# Fitting a minibinder to a helical surface of a dynein stalk protein

A surface built mostly of helices poses a chemical problem: its backbone groups are largely paired with one another, so a binder must rely mainly on side chains. At this site, small alanines lay among aromatic rings, hydroxyl groups and charges. Covering such a mixture means matching its shape while compensating any polar group that loses its water.

The target was a dynein heavy chain coiled coil stalk domain-containing protein from Adineta steineri, possibly one domain of it: MTSTNATEETIHTDLEAAKNGLEVLTKSSITELRSFARPPAVCLSVFDGIGILFEPPKAKFEWSDAKKLMNDQFLYRLVEYDVDKITDEQLIRLTAVLARDECQLDRVKSTLFACYPICTWLHHIVAYKKTQQYLSQQQTHT

The starting design was a 64-residue minibinder: SEEEQKEILEEVIEYVEDLLNQFKEVAAEIEGESEEEEIEKRIAKFFITLIKRQLKVLRKKRSQ

This is the structural model for those sequences.
């Protein structure tokens, strides 16, 4: 029990540290993203991922929906996002979004600066949740 | 089952290893000195450190 708690504590500490990657984003970074009428495919896909985390399931999540999310509270919601609330369904959907070619980090890096830290954070969240779910399953009693 | 748990662990390790390789490739390809490139390098190196720690946990479980 204690060793499992220590392992989860280490991973949770790394998750909190991952939020530091988002600190490079400023209000002007978000304003720039919001200004696109037709953003690059990488931005559409990154925000499909954001929509999975921040919105109830929708048949269609579009750039206009993403722009509404990018309000004055957006950076705060990203930094304070509660990863423990992510459901198995959200994790499956987010994993599929991040598997798209345009979400690979070499593609995101070369396209638009502001999407890069968001995308790296999303990738880390998926890696973290997959590990957390595996470790939790190991501790599930019958 | 125990076999299913091993398969899940291997899938998670492969996912995390692929992500580590992606960050390593990004960090290796950034050669510029611009403010944005310095930030991109810092982000990549930062996540490499975190992912390596996560991978160490997973690999320890695989060997148990």

All structures and outcomes here came from computational predictions of the interface, not from measurements. Each variant was compared with the reference, the best design up to that point, beginning with the starting design. Edits always refer to binder residues.

## Target Tyr134 and the alanine patch

In this binder, Leu9Val was predicted to reduce binding. Both side chains, on the first helix, lay against target Tyr134, but binder Gln54 lost its hydrogen bonds to the target in the variant. The shorter, branched valine may have shifted how the binder sat.

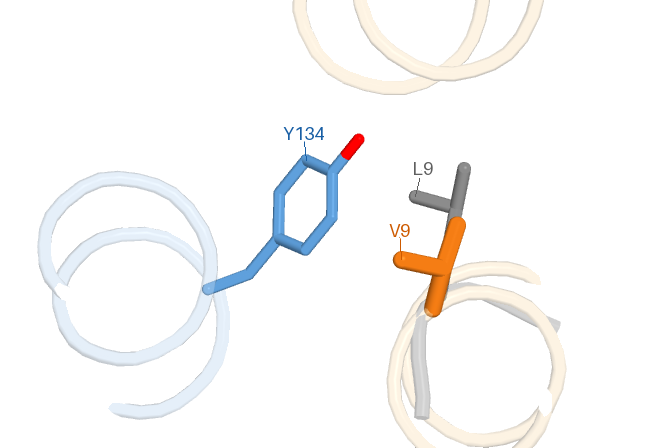
Leu9Val beside target Tyr134, with the old side chain in gray, the new one in orange and the target in blue. Throughout, dashed lines are the polar contacts of just the one model drawn; the discussion ignores those that don't recur across predictions.

Leu50Arg, on the second helix, was a probable impairment in the model. Leucine had covered target Asp14, Ala17, Ala18 and His124, whereas arginine kept only the first two and formed no salt bridge with the aspartate. A nearby opposite charge apparently could not make up for lost hydrophobic packing.

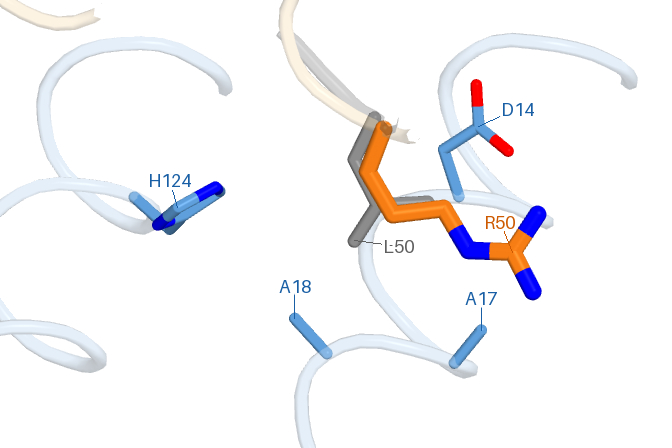
Leu50Arg with target Asp14, Ala17, Ala18 and His124.

When Phe46Trp was modeled, the complex was destabilized. Phenylalanine, one turn from binder Leu50, had rested on target Ala17 and Ala18. Tryptophan added a hydrogen bond to the backbone of Ala17 but left Ala18, suggesting that the smaller ring fitted these methyl groups better.

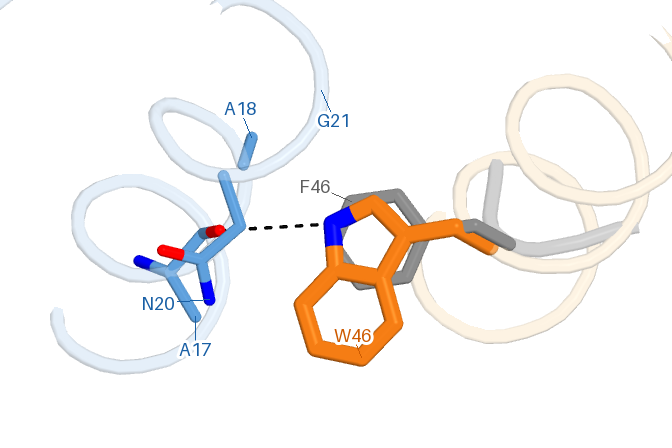
Phe46Trp with target Ala17, Ala18, Asn20 and Gly21.

## Along the binder's first helix

Tyr15Glu was expected to weaken the complex. Tyrosine had spanned target Val126, Ala127 and Lys130, while glutamate reached only the lysine, with which it formed a salt bridge. An exposed ion pair competes with water, and this one probably repaid less than the ring's packing had.

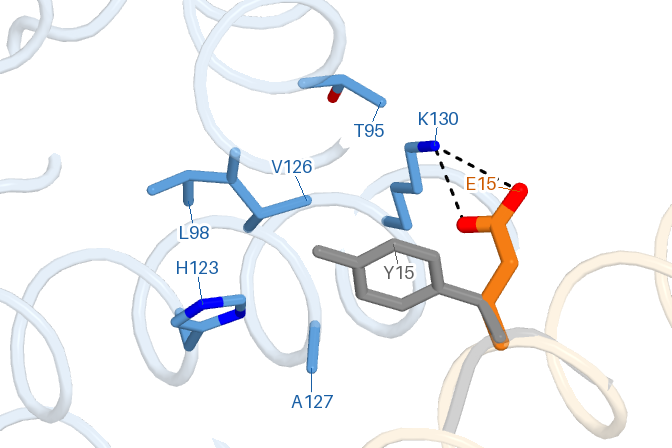
Tyr15Glu near target Val126, Ala127 and Lys130.

With Val26Met in place, predicted binding fell sharply. Valine had nestled against target Leu105 and Lys109, and the variant could not be placed reliably on the target. A long, flexible side chain may have suited this spot less than a compact one.

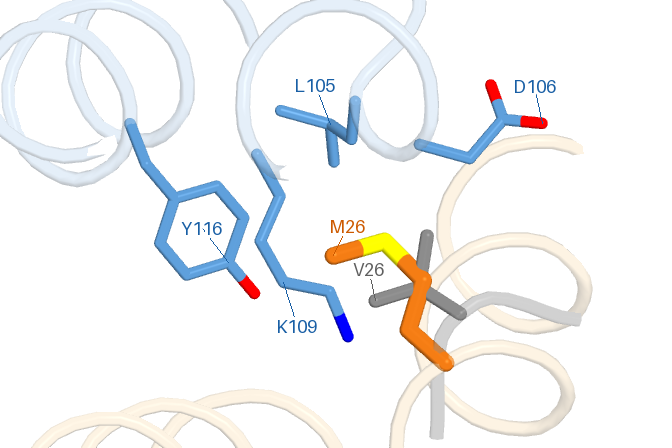
Val26Met with target Leu105, Asp106, Lys109 and Tyr116.

With Tyr15Ala, the binder was predicted to grip the target far worse. No dependable binding arrangement emerged. A methyl group could hardly span target Val126, Ala127 and Lys130, so both edits at this position pointed to the value of the broad ring.

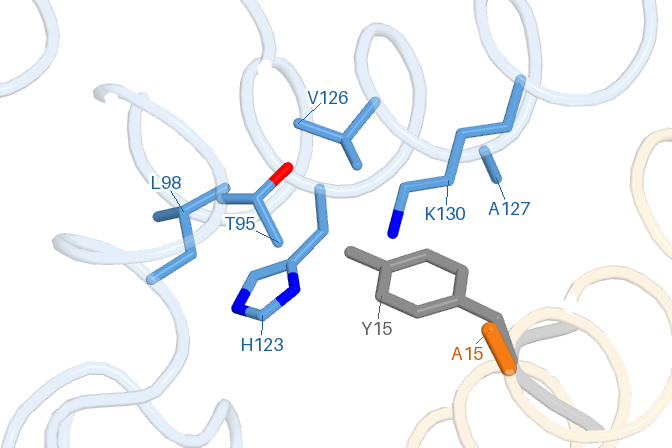
Tyr15Ala near target Val126, Ala127 and Lys130.

## Around target Thr7, Gln104 and Thr131

In this binder, Val57Arg greatly reduced predicted binding. Valine, late in the second helix, had touched target Thr7, but the arginine variant's placement was uncertain. Either bulk or charge could have been responsible.

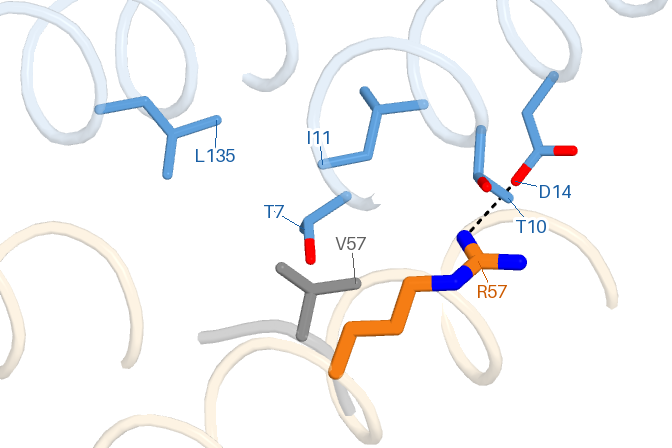
Val57Arg with target Thr7, Thr10, Ile11, Asp14 and Leu135.

Gln22Ile, on the first helix, was modeled as a probable and severe impairment. Glutamine had hydrogen bonded to target Gln104 and the backbone of target Leu105, and the variant found no convincing fit. Isoleucine both removed polarity and added a branch near the backbone, and these effects could not be separated.

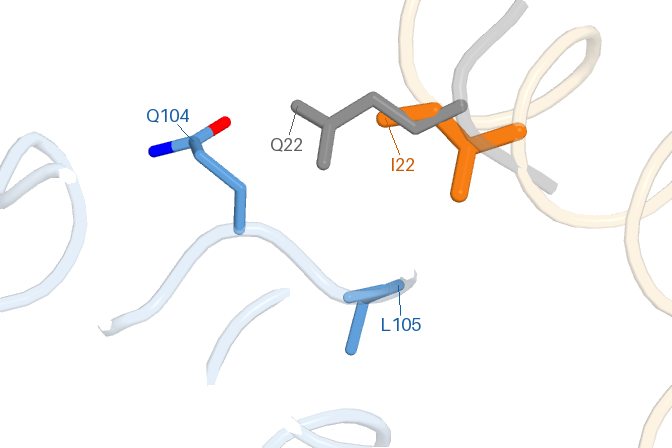
Gln22Ile with target Gln104 and Leu105.

When Leu58Ser was modeled, the complex was strongly destabilized. Leucine had leaned on target Thr131, and no trustworthy arrangement remained with serine. Being small, polar and a poorer helix former, serine may have cost both packing and support for the second helix.

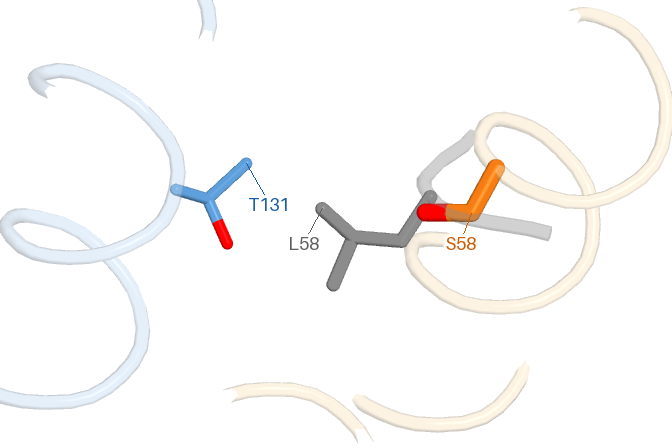
Leu58Ser by target Thr131, with the variant laid onto the earlier design's pose.

Gln54Leu was expected to strengthen the complex greatly, and this variant became the reference. Glutamine, on the second helix, had hydrogen bonded to target Thr131 and the backbone of target Ala127. Leucine gave up those bonds, stayed against both residues and also reached target Ile11. A buried amide must shed its water, so its hydrogen bonds may bring little net gain; leucine probably filled the space at a lower cost.

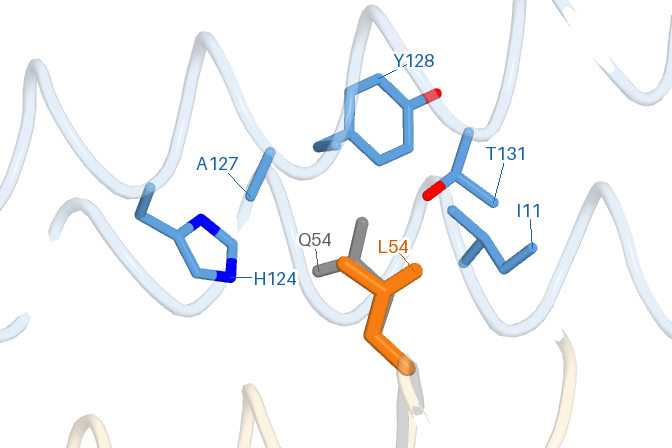
Gln54Leu with target Ile11, His124, Ala127, Tyr128 and Thr131.

## The target helix bearing His124 and Tyr134

With Ile51Leu in place, predicted binding stayed about level, and the edit was not kept. Isoleucine, on the second helix, had only grazed target His124, and leucine merely brushed that residue and target Ala127. Exchanging isomers at so marginal a contact seemed to matter little.

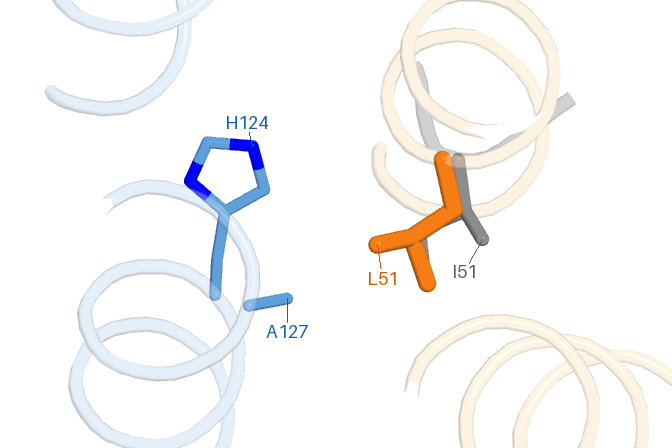
Ile51Leu with target His124 and Ala127.

With Leu9Phe, the modeled binder gripped the target far worse. Phenylalanine still met target Tyr134, and binder Gln5 even gained a hydrogen bond to target His141. The contacts did not explain the loss, but leucine had now outranked both a smaller and a larger hydrophobic residue.

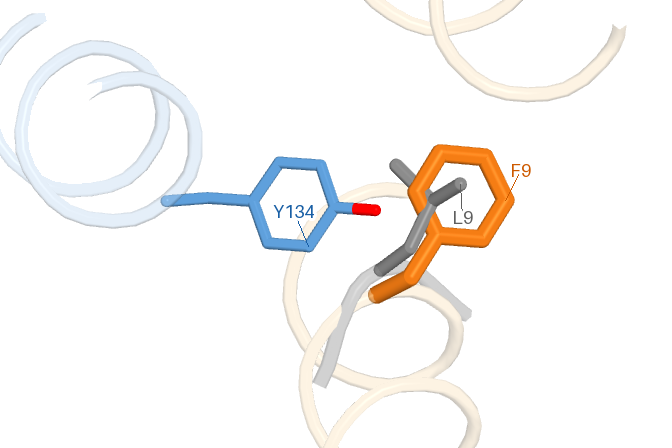
Leu9Phe beside target Tyr134.

## Around target Lys109 and Tyr116

In this binder, Glu40Lys boosted predicted binding, and it joined Gln54Leu in the reference. Glutamate, on the second helix, had lain against target Tyr116 and hydrogen bonded to it through the binder's backbone. Lysine preserved both interactions, added packing against target Phe113 and formed a hydrogen bond to the backbone of target Lys109. Its methylene chain plausibly suited the aromatic rings while carrying an amine within reach of a carbonyl. Farther along the helix, binder Val57 picked up target Ile11 and Leu135.

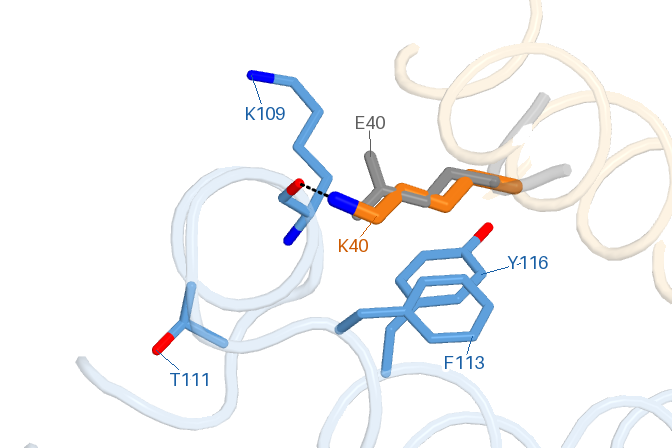
Glu40Lys with target Lys109, Thr111, Phe113 and Tyr116.

Ile43His, one turn away, came out as a probable impairment. Histidine retained isoleucine's contacts with target Tyr116, Pro117 and Thr120, and added hydrogen bonds to Thr120 and the backbone of target Gly21. However, binder Phe47 lost target Thr120, and binder Leu54 lost target Tyr128. Burying a polar ring and disturbing other packing may have outweighed the new bonds.

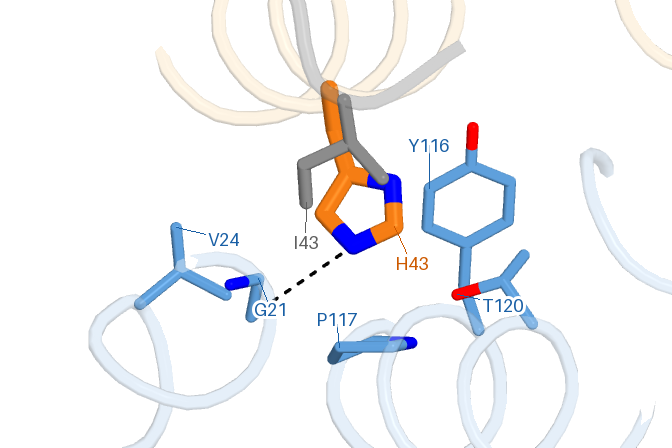
Ile43His with target Gly21, Val24, Tyr116, Pro117 and Thr120.

When Ile30Lys was modeled, the complex was destabilized. This loop isoleucine had only skimmed target Lys109, and lysine made no lasting contact. Binder Val26 also lost its hold on target Leu105 and Lys109, perhaps because repulsion between the lysines loosened this region.

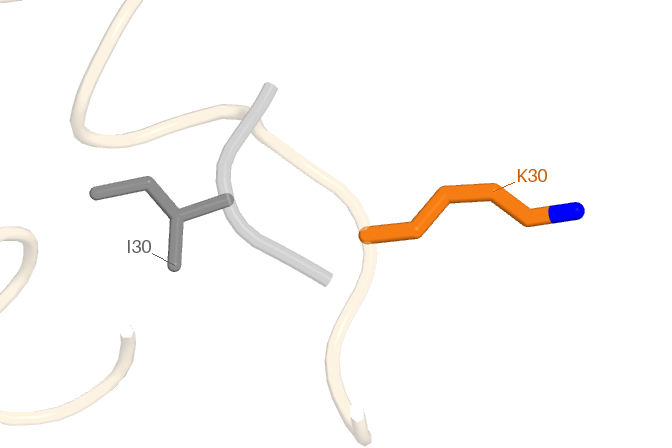
Ile30Lys with the old binder laid onto the new pose and no target residue close enough to be drawn.

Val26Tyr was expected to weaken the complex. Tyrosine kept target Leu105 but traded target Lys109 for Tyr116, while binder Ile43 lost target Thr120. Together with the methionine variant, this suggested that the position favored a compact side chain.

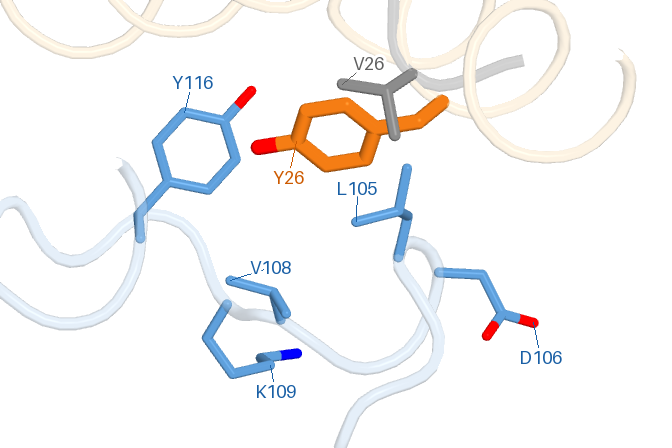
Val26Tyr with target Leu105, Asp106, Val108, Lys109 and Tyr116.

## The first helix against target His123 and Gln104

With Leu19His in place, computed binding fell. Histidine stayed against target His123, as leucine had, and added a hydrogen bond to it. No lost contact accounted for the result, though the cost of stripping water from a polar ring was again a possible cause.

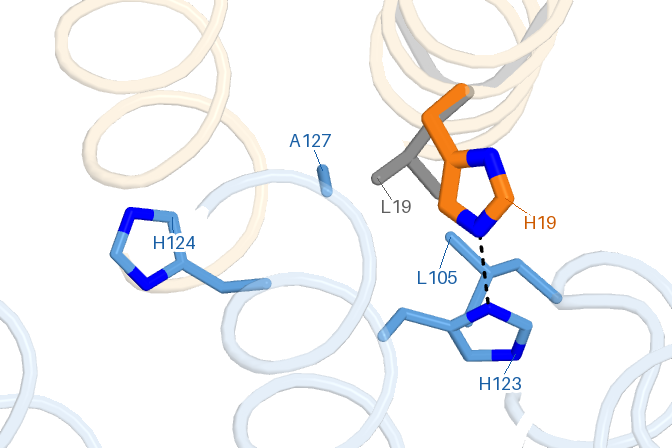
Leu19His with target Leu105, His123, His124 and Ala127.

With Gln22Arg, the binder was predicted to grip about the same, and the reference stood. Arginine gave up glutamine's hydrogen bonds and made only glancing contact with target Gln104 and Leu105. Elsewhere, binder Lys40 gained packing against target Lys109, and binder Phe47 against target Trp121. The bonds therefore seemed dispensable in this reference, and their loss alone may not have explained the isoleucine result.

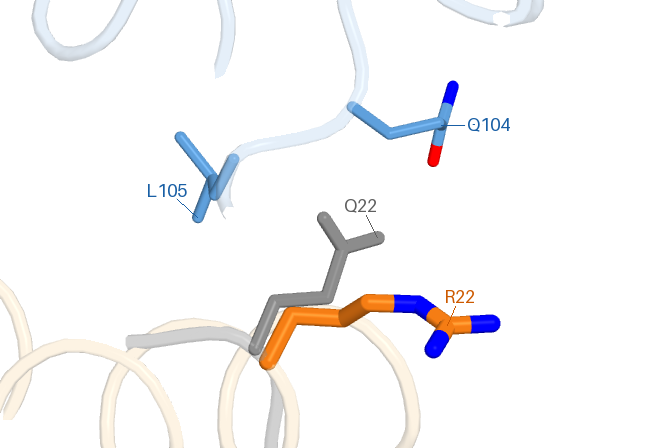
Gln22Arg with target Gln104 and Leu105.

## The whole interface

The best design of the series carried Gln54Leu and Glu40Lys. It ranked far above the starting design, and its interface was predicted with confidence.

Its sequence was: SEEEQKEILEEVIEYVEDLLNQFKEVAAEIEGESEEEEIKKRIAKFFITLIKRLLKVLRKKRSQ

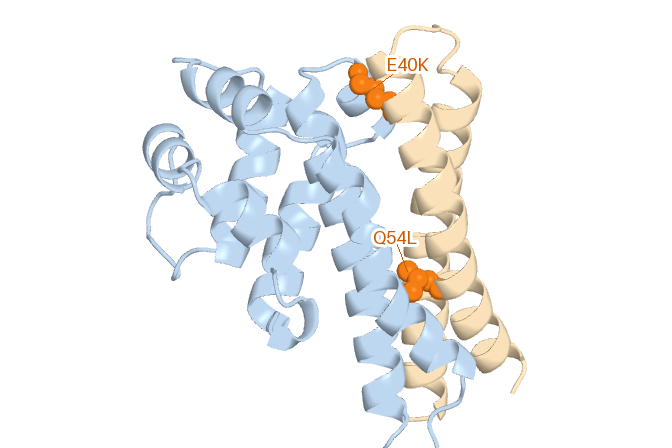
The final complex, with the target in pale blue, the binder in pale orange and the side chains from Glu40Lys and Gln54Leu as orange spheres.

The predictions favored a largely hydrophobic face across both binder helices. On the second, the largest gain came from Leu54 among target Ile11, Ala127, Tyr128 and Thr131. Aliphatic residues were also preferred at binder positions 43, 50, 57 and 58, and phenylalanine at 46. On the first helix, the preferences were leucine at 9 and 19, a broad tyrosine at 15 and a compact valine at 26.

Polar side chains had a place too: binder Lys40 combined aromatic packing with a hydrogen bond to the target's backbone, and position 22 accepted glutamine or arginine. Binder Phe23, Phe47 and Arg53, the last paired with target Asp14, also lined the interface but were never varied.

The predictions argued against enlarging side chains at binder positions 9, 26 and 46, shrinking them at 9, 15 and 58, or placing isoleucine at 22 or lysine at 30. Most consistently, they disfavored replacing a well-packed hydrophobic residue with a polar or charged one, even when that brought a new hydrogen bond or salt bridge.